Side-chain changes in a minibinder against a Pseudomonadota DNA-binding protein

The site on this DNA-binding protein from Pseudomonadota poses a mixed chemical problem. Aromatic and aliphatic groups lie among basic side chains, small polar residues and exposed backbone, so a binder must cover nonpolar surface without stranding hydrogen-bonding groups. All structures and binding outcomes described here were computed, not measured.

Target sequence: MRTLNETKKTADWHREDIKAALAKKGWSLRQLSLKHGYSNGSTLKNALDRPWLKGERIIAEAIGVSAETIWASRYEKRNLKKYADR

Starting binder: SIPAQLGLEPDAEPDEIKMEVFVHMGDLRYLASRARRGEPDEAAIRKTIRKLRLLAQLASPEDRRKVERLLRDYAAAQ

Computed backbone of the complex, before any changes:
Amino acid sequence: MRTLNETKKTADWHREDIKAALAKKGWSLRQLSLKHGYSNGSTLKNALDRPWLKGERIIAEAIGVSAETIWASRYEKRNLKKYADR
Amino acid sequence: SIPAQLGLEPDAEPDEIKMEVFVHMGDLRYLASRARRGEPDEAAIRKTIRKLRLLAQLASPEDRRKVERLLRDYAAAQ
């Protein structure tokens, strides 16, 4: 039995791992930003820097992994806030 | 509906609206910079301004003022 909390489920992927996963699927953040109708190829980089649901969903779909897996900590915080706002 | 025209859920949270404002303001600044360098994209500019006007209707008073200032500054520079 582990005495430390399991941290892998609550850890966000490192930004370089996200970019690598995209690259394995044939995407750069620039290509993906432009494909999704943004004129600035750096737009989706904002999802790496800070919480942004729409940008997260776009990246996750391109990787083929759920956004909740990539940003486990972000989604845990969103779920806790949802309960606290009751 | 305004959220649907922006690709947002009907009950998008204030923080989501704030991010949409931020990214589309960035898009307009980018497009304006390209236009000053001789690479105008009028269709993209019109689309971005339309999105910003829609977002301003959903945004906080503070963010709405930021959008309105950006649009005025853009228009004055033309």

Helix 2 of the starting binder made most of the contacts. Its E16 hydrogen-bonded to the backbone of target L53 and K54, and E20 to target W52. Binder M19, F22 and V23 lay against target T43, N46, R50 and W52, while binder D27, Y30 and L31 met the target's Y38–N40 loop. Each variant was made from, and compared with, the running best.

1. D15→E, in binder helix 2, was predicted to be neutral. Both acids formed a salt bridge with target K81, whose flexible side chain could presumably accommodate either length. The change was not kept.

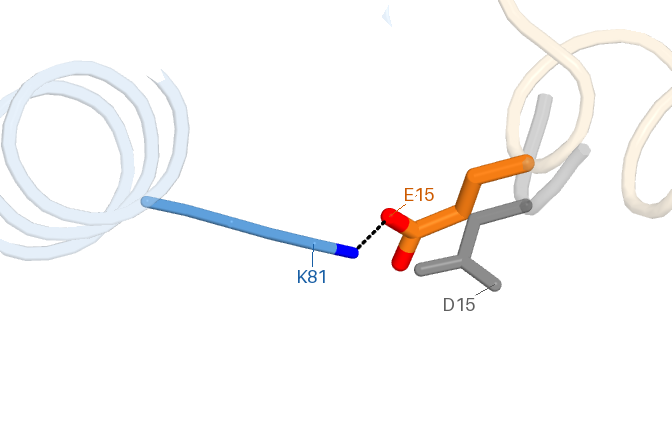
D15→E beside target K81, with the old side chain gray, the new one orange and target residues blue. In every panel, a dashed line is a polar contact in that particular model; some don't hold up in repeat predictions, and the text doesn't count them.

2. G26→H, also in helix 2, left predicted affinity about the same. Like glycine, histidine only grazed target N40, so the added ring apparently found room but no useful partner. G26 stayed.

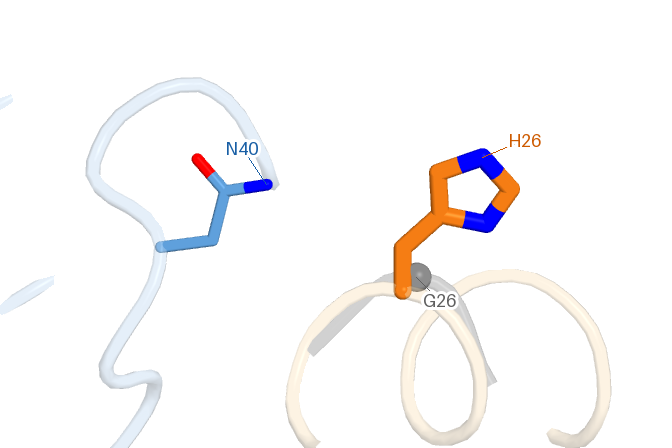
G26→H beside target N40.

3. With E9→N, in a binder loop, predicted binding was essentially unchanged. Both residues made only marginal contact with target R57, suggesting that the charge contributed little. The starting design remained the running best.

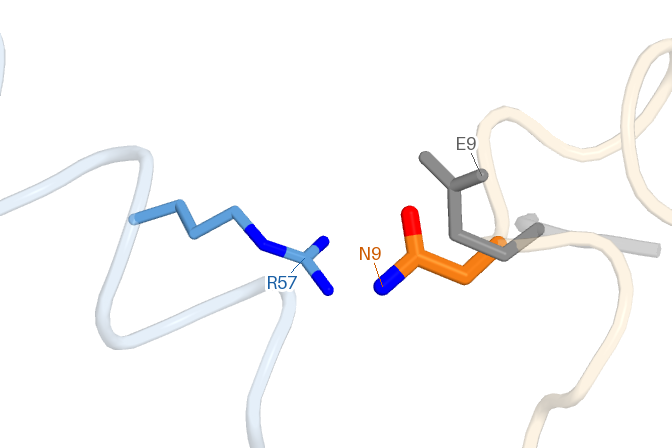
E9→N beside target R57.

4. E9→I with D15→E gave a better predicted binder. Position 9 went from brushing target R57 to brushing target L53, and position 15 lost its salt bridge to target K81. Since D15→E alone had been neutral, the isoleucine or the pairing probably mattered, but such faint contacts do not explain the gain. Both changes were carried forward.

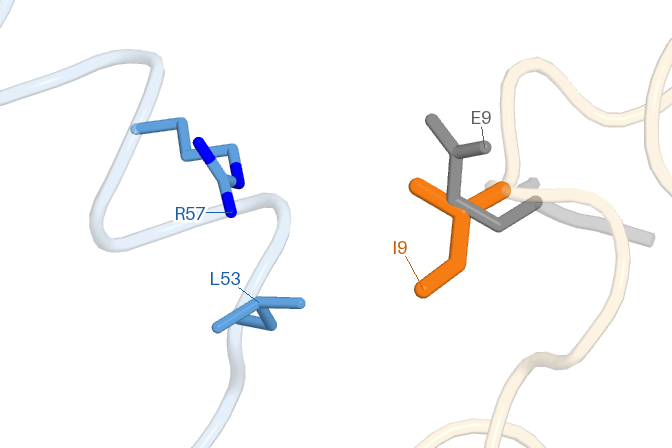
E9→I with target L53 and R57.

5. Predicted affinity fell sharply with E20→M and F22→V, both in helix 2. Methionine gave up the hydrogen bond to target W52, and valine lost the light contact that F22 then made with target N46 and R50. Binder L6 also lost its backbone hydrogen bond to target K54, and binder Y30 its contact with target N40. Losing a good acceptor beside the tryptophan was a plausible cause, though neither change was isolated.

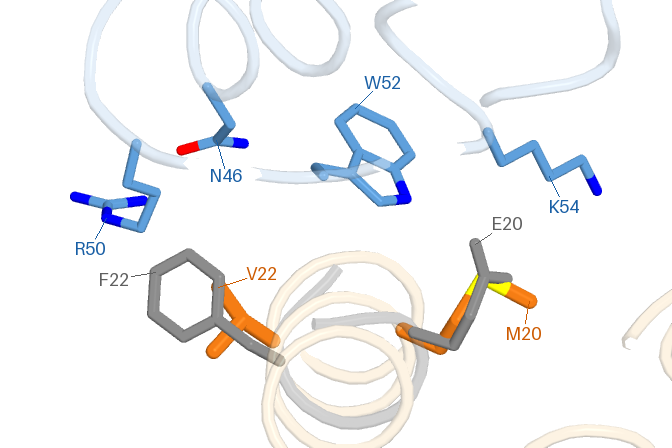
E20→M and F22→V with target N46, R50, W52 and K54.

6. E20→A with V23→I, in the same helix, was predicted to be deleterious. Alanine was too short to reach target W52, and binder E16 no longer rested on that ring. Isoleucine kept valine's contacts with target Y38, T43 and W52 and added N46, but the extra packing apparently did not offset the losses.

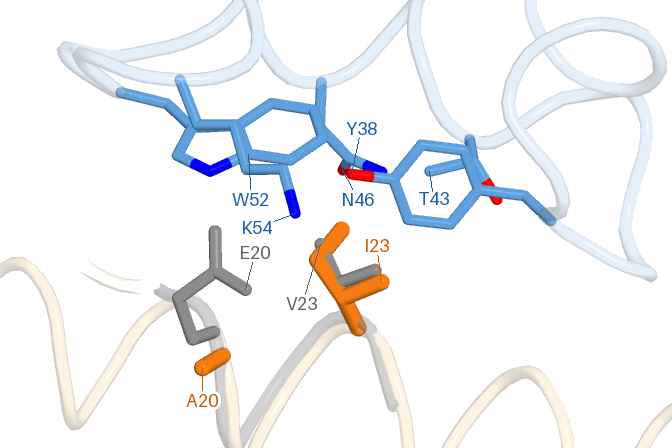
E20→A and V23→I with target Y38, T43, N46, W52 and K54.

7. E16→P with D27→E made a much poorer predicted binder. No reliable bound arrangement emerged, so the new contacts could not be read. Proline cannot reproduce glutamate's hydrogen bonds to the backbone of target L53 and K54 and can distort a helix, but this variant alone could not assign the blame.

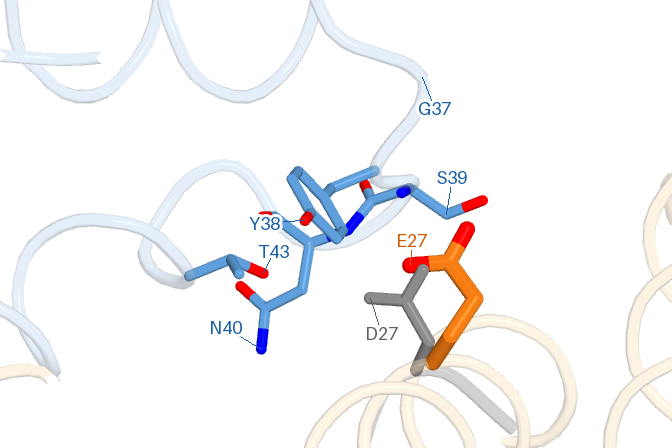
D27→E with target G37, Y38, S39, N40 and T43, the variant laid onto the earlier design's pose.

8. For I9→L with D27→T, predicted binding was far weaker. Leucine settled against target R57, but threonine merely skimmed target S39, N40 and T43, without aspartate's hydrogen bonds to the loop backbone. Binder E16 also lost contact with target W52, and binder V23 with target T43. A short, neutral side chain probably suited the loop's backbone NH groups less well than a carboxylate, although leucine may have contributed.

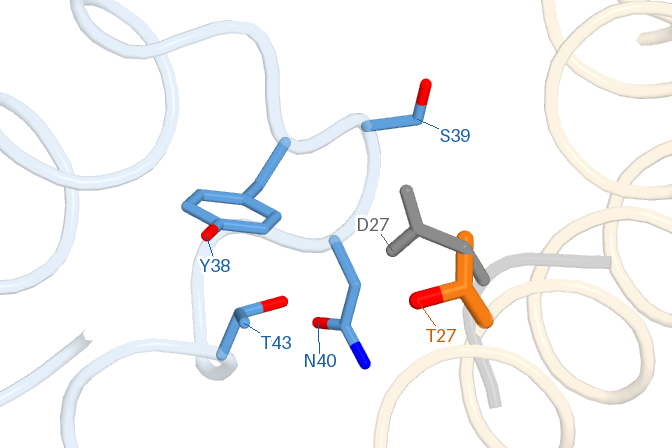
D27→T with target Y38, S39, N40 and T43.

9. E20→Q alone was predicted to be strongly deleterious. Glutamine, though nearly the same shape, lost the hydrogen bond to target W52 and only grazed it and K54. The backbone bond from binder L6 to target K54 disappeared too. This pointed to a need for the carboxylate, a strong acceptor for an indole NH and a charge complementary to the nearby lysine.

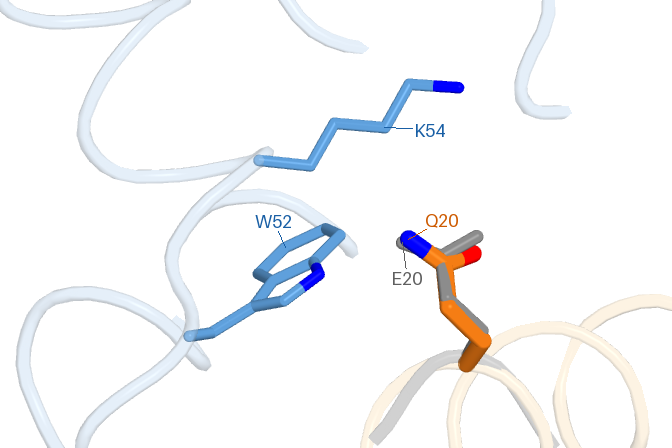
E20→Q with target W52 and K54.

10. Predicted affinity rose with D27→E alone. Glutamate kept the packing on target Y38 and S39 and the hydrogen bonds to the backbone of S39 and N40, and added one to the S39 side chain, presumably through its longer reach. In this model binder E20 also formed a salt bridge with target K54. The variant became the running best, and its result implicated the proline in variant 7.

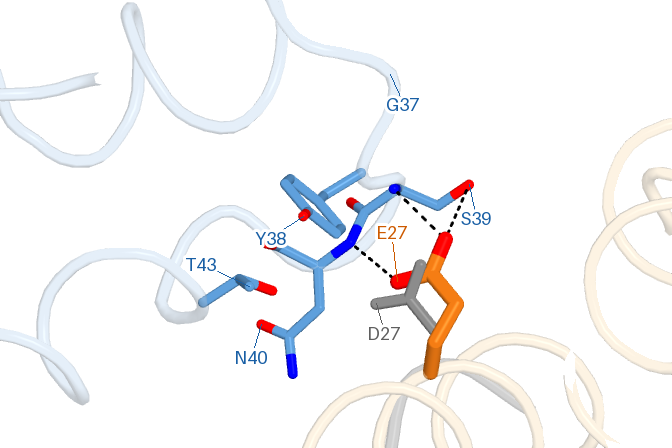
D27→E with target G37, Y38, S39, N40 and T43.

11. V23→Q produced a far poorer predicted binder. Valine had nestled against target Y38 and W52, whereas glutamine left Y38 and hydrogen-bonded to target N46. Binder E15 gained a salt bridge to target K81, but binder E16 lost its contact with W52 and its bonds to the backbone of target L53 and K54. A longer polar group between the aromatic rings seemed to unseat the helix, at a cost the new polar contacts did not repay.

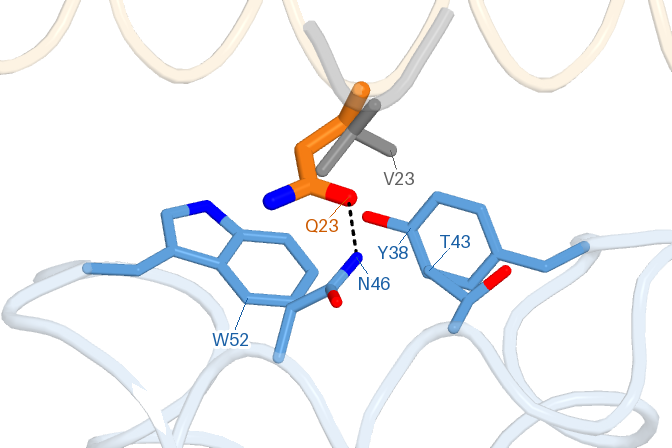
V23→Q with target Y38, T43, N46 and W52.

12. With E20→F and V23→I, predicted affinity fell steeply. The model could not place the binder with confidence. Phenylalanine could supply neither the hydrogen bond to target W52 nor the salt bridge to target K54. Isoleucine had been compatible with a defined complex in variant 6, making the bulky ring the likelier culprit.

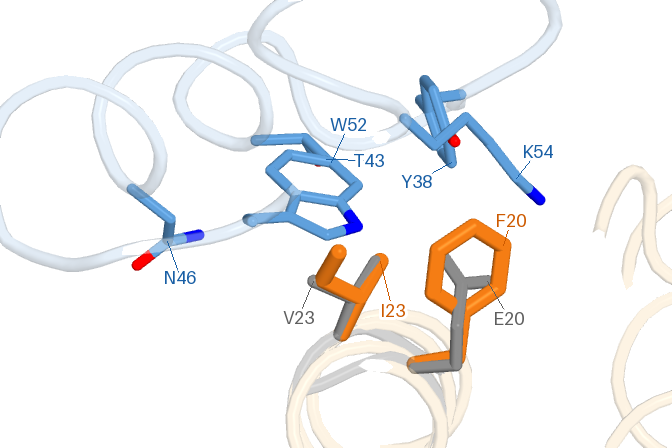
E20→F and V23→I with target Y38, T43, N46, W52 and K54, the variant laid onto the earlier design's pose.

13. L6→K in helix 1, with M19→L in helix 2, made predicted binding much weaker. The complex was again poorly defined. L6 had bonded through its backbone to target K54, and M19 had lain against target R50 and W52. Lysine may have been repelled by this basic region, or branched leucine may have fitted less well than flexible methionine; the two could not be separated.

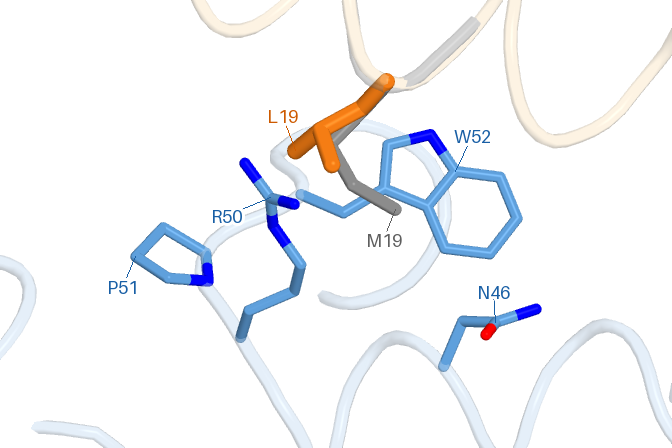
M19→L with target N46, R50, P51 and W52, the variant laid onto the earlier design's pose.

14. F22→L with L31→Y, both in helix 2, was predicted to be highly deleterious. Position 22 lost its slight contact with target N46, and binder Y30 left target N40. Yet tyrosine kept leucine's contact with target S39 and added a hydrogen bond, while binder M19 reached target N46 and binder E27 bonded to target T43. These contacts do not account for so large a fall.

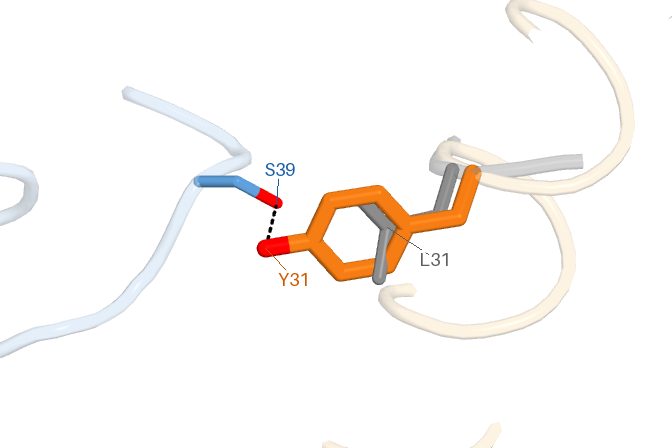
L31→Y beside target S39.

15. K47→A, in helix 3, had no clear effect on predicted affinity. Lysine had only brushed target G37 and alanine made no lasting contact, as befits a peripheral position. The running best kept K47.

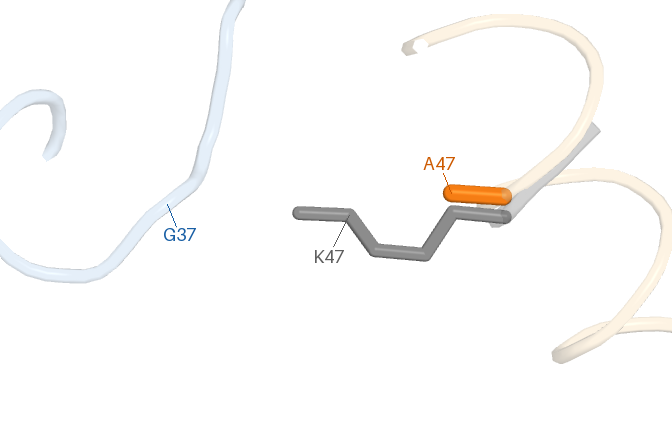
K47→A beside target G37.

16. I2→L in helix 1, with the reversion E27→D, gave a poorer predicted binder. Neither residue at position 2 made persistent contact with the target. Aspartate still bonded to the backbone of target S39 and N40 but lost the bond to the S39 side chain. This mirrored variant 10, so the shorter acid was the probable cause.

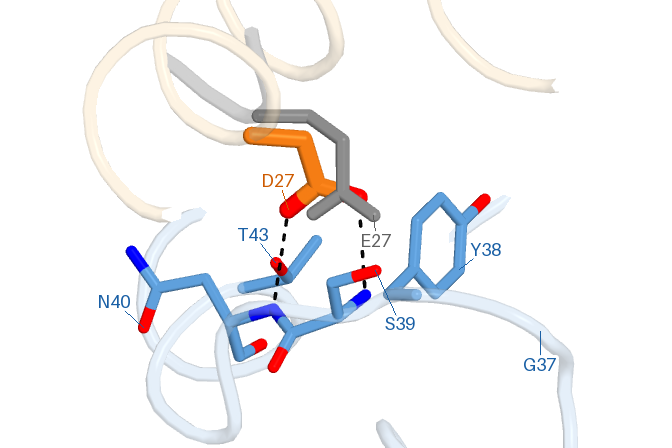
E27→D with target G37, Y38, S39, N40 and T43.

17. Predicted binding was far weaker with E16→L and E20→D. No dependable complex was obtained. Leucine could not accept hydrogen bonds from the backbone of target L53 and K54, and aspartate, though still charged, may have fallen short of target W52 and K54. Either change could have been responsible.

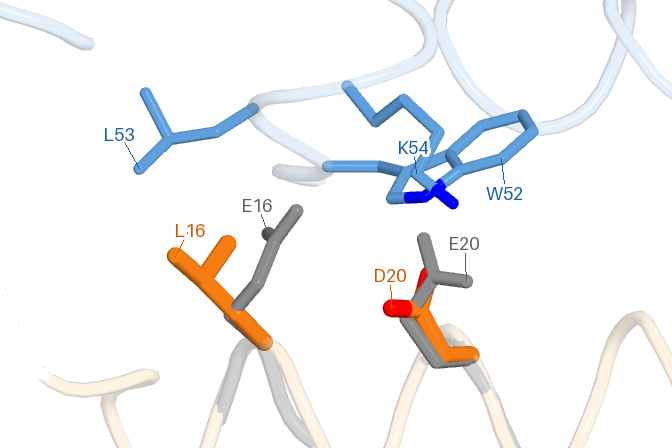
E16→L and E20→D with target W52, L53 and K54, the variant laid onto the earlier design's pose.

The best design overall was variant 10, carrying E9→I, D15→E and D27→E. It was a far better predicted binder than the start, with a confidently modelled interface.

Final binder: SIPAQLGLIPDAEPEEIKMEVFVHMGELRYLASRARRGEPDEAAIRKTIRKLRLLAQLASPEDRRKVERLLRDYAAAQ

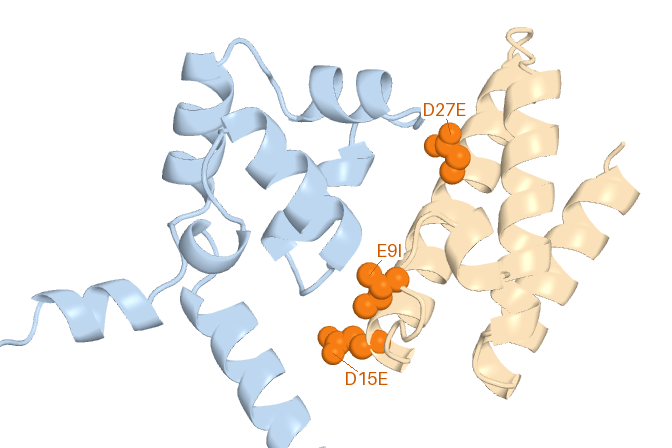
The final complex, with the target pale blue, the binder pale orange and side chains that differ from the start as orange spheres.

For this target, the predictions favored a helix presenting glutamates to hydrogen-bond donors, with nonpolar packing between them. Binder E20 served target W52 and K54, and even glutamine was a poor substitute. Binder E27 engaged the target's S39–N40 loop better than aspartate did. Binder E16 bonded to the backbone of target L53 and K54, although it was only ever replaced alongside another change.

The predictions also favored a compact hydrophobic residue at binder position 23, against target Y38 and W52. Binder L6, M19, Y30 and L31 completed the modelled interface and, like F22, are best retained provisionally, since none was changed alone. Binder positions 15, 26 and 47 tolerated the changes tried, and isoleucine at 9 was kept without a clear structural explanation. The changes to avoid were those that neutralized or shortened the interface glutamates, or gained a polar contact at the expense of packing between the aromatic rings.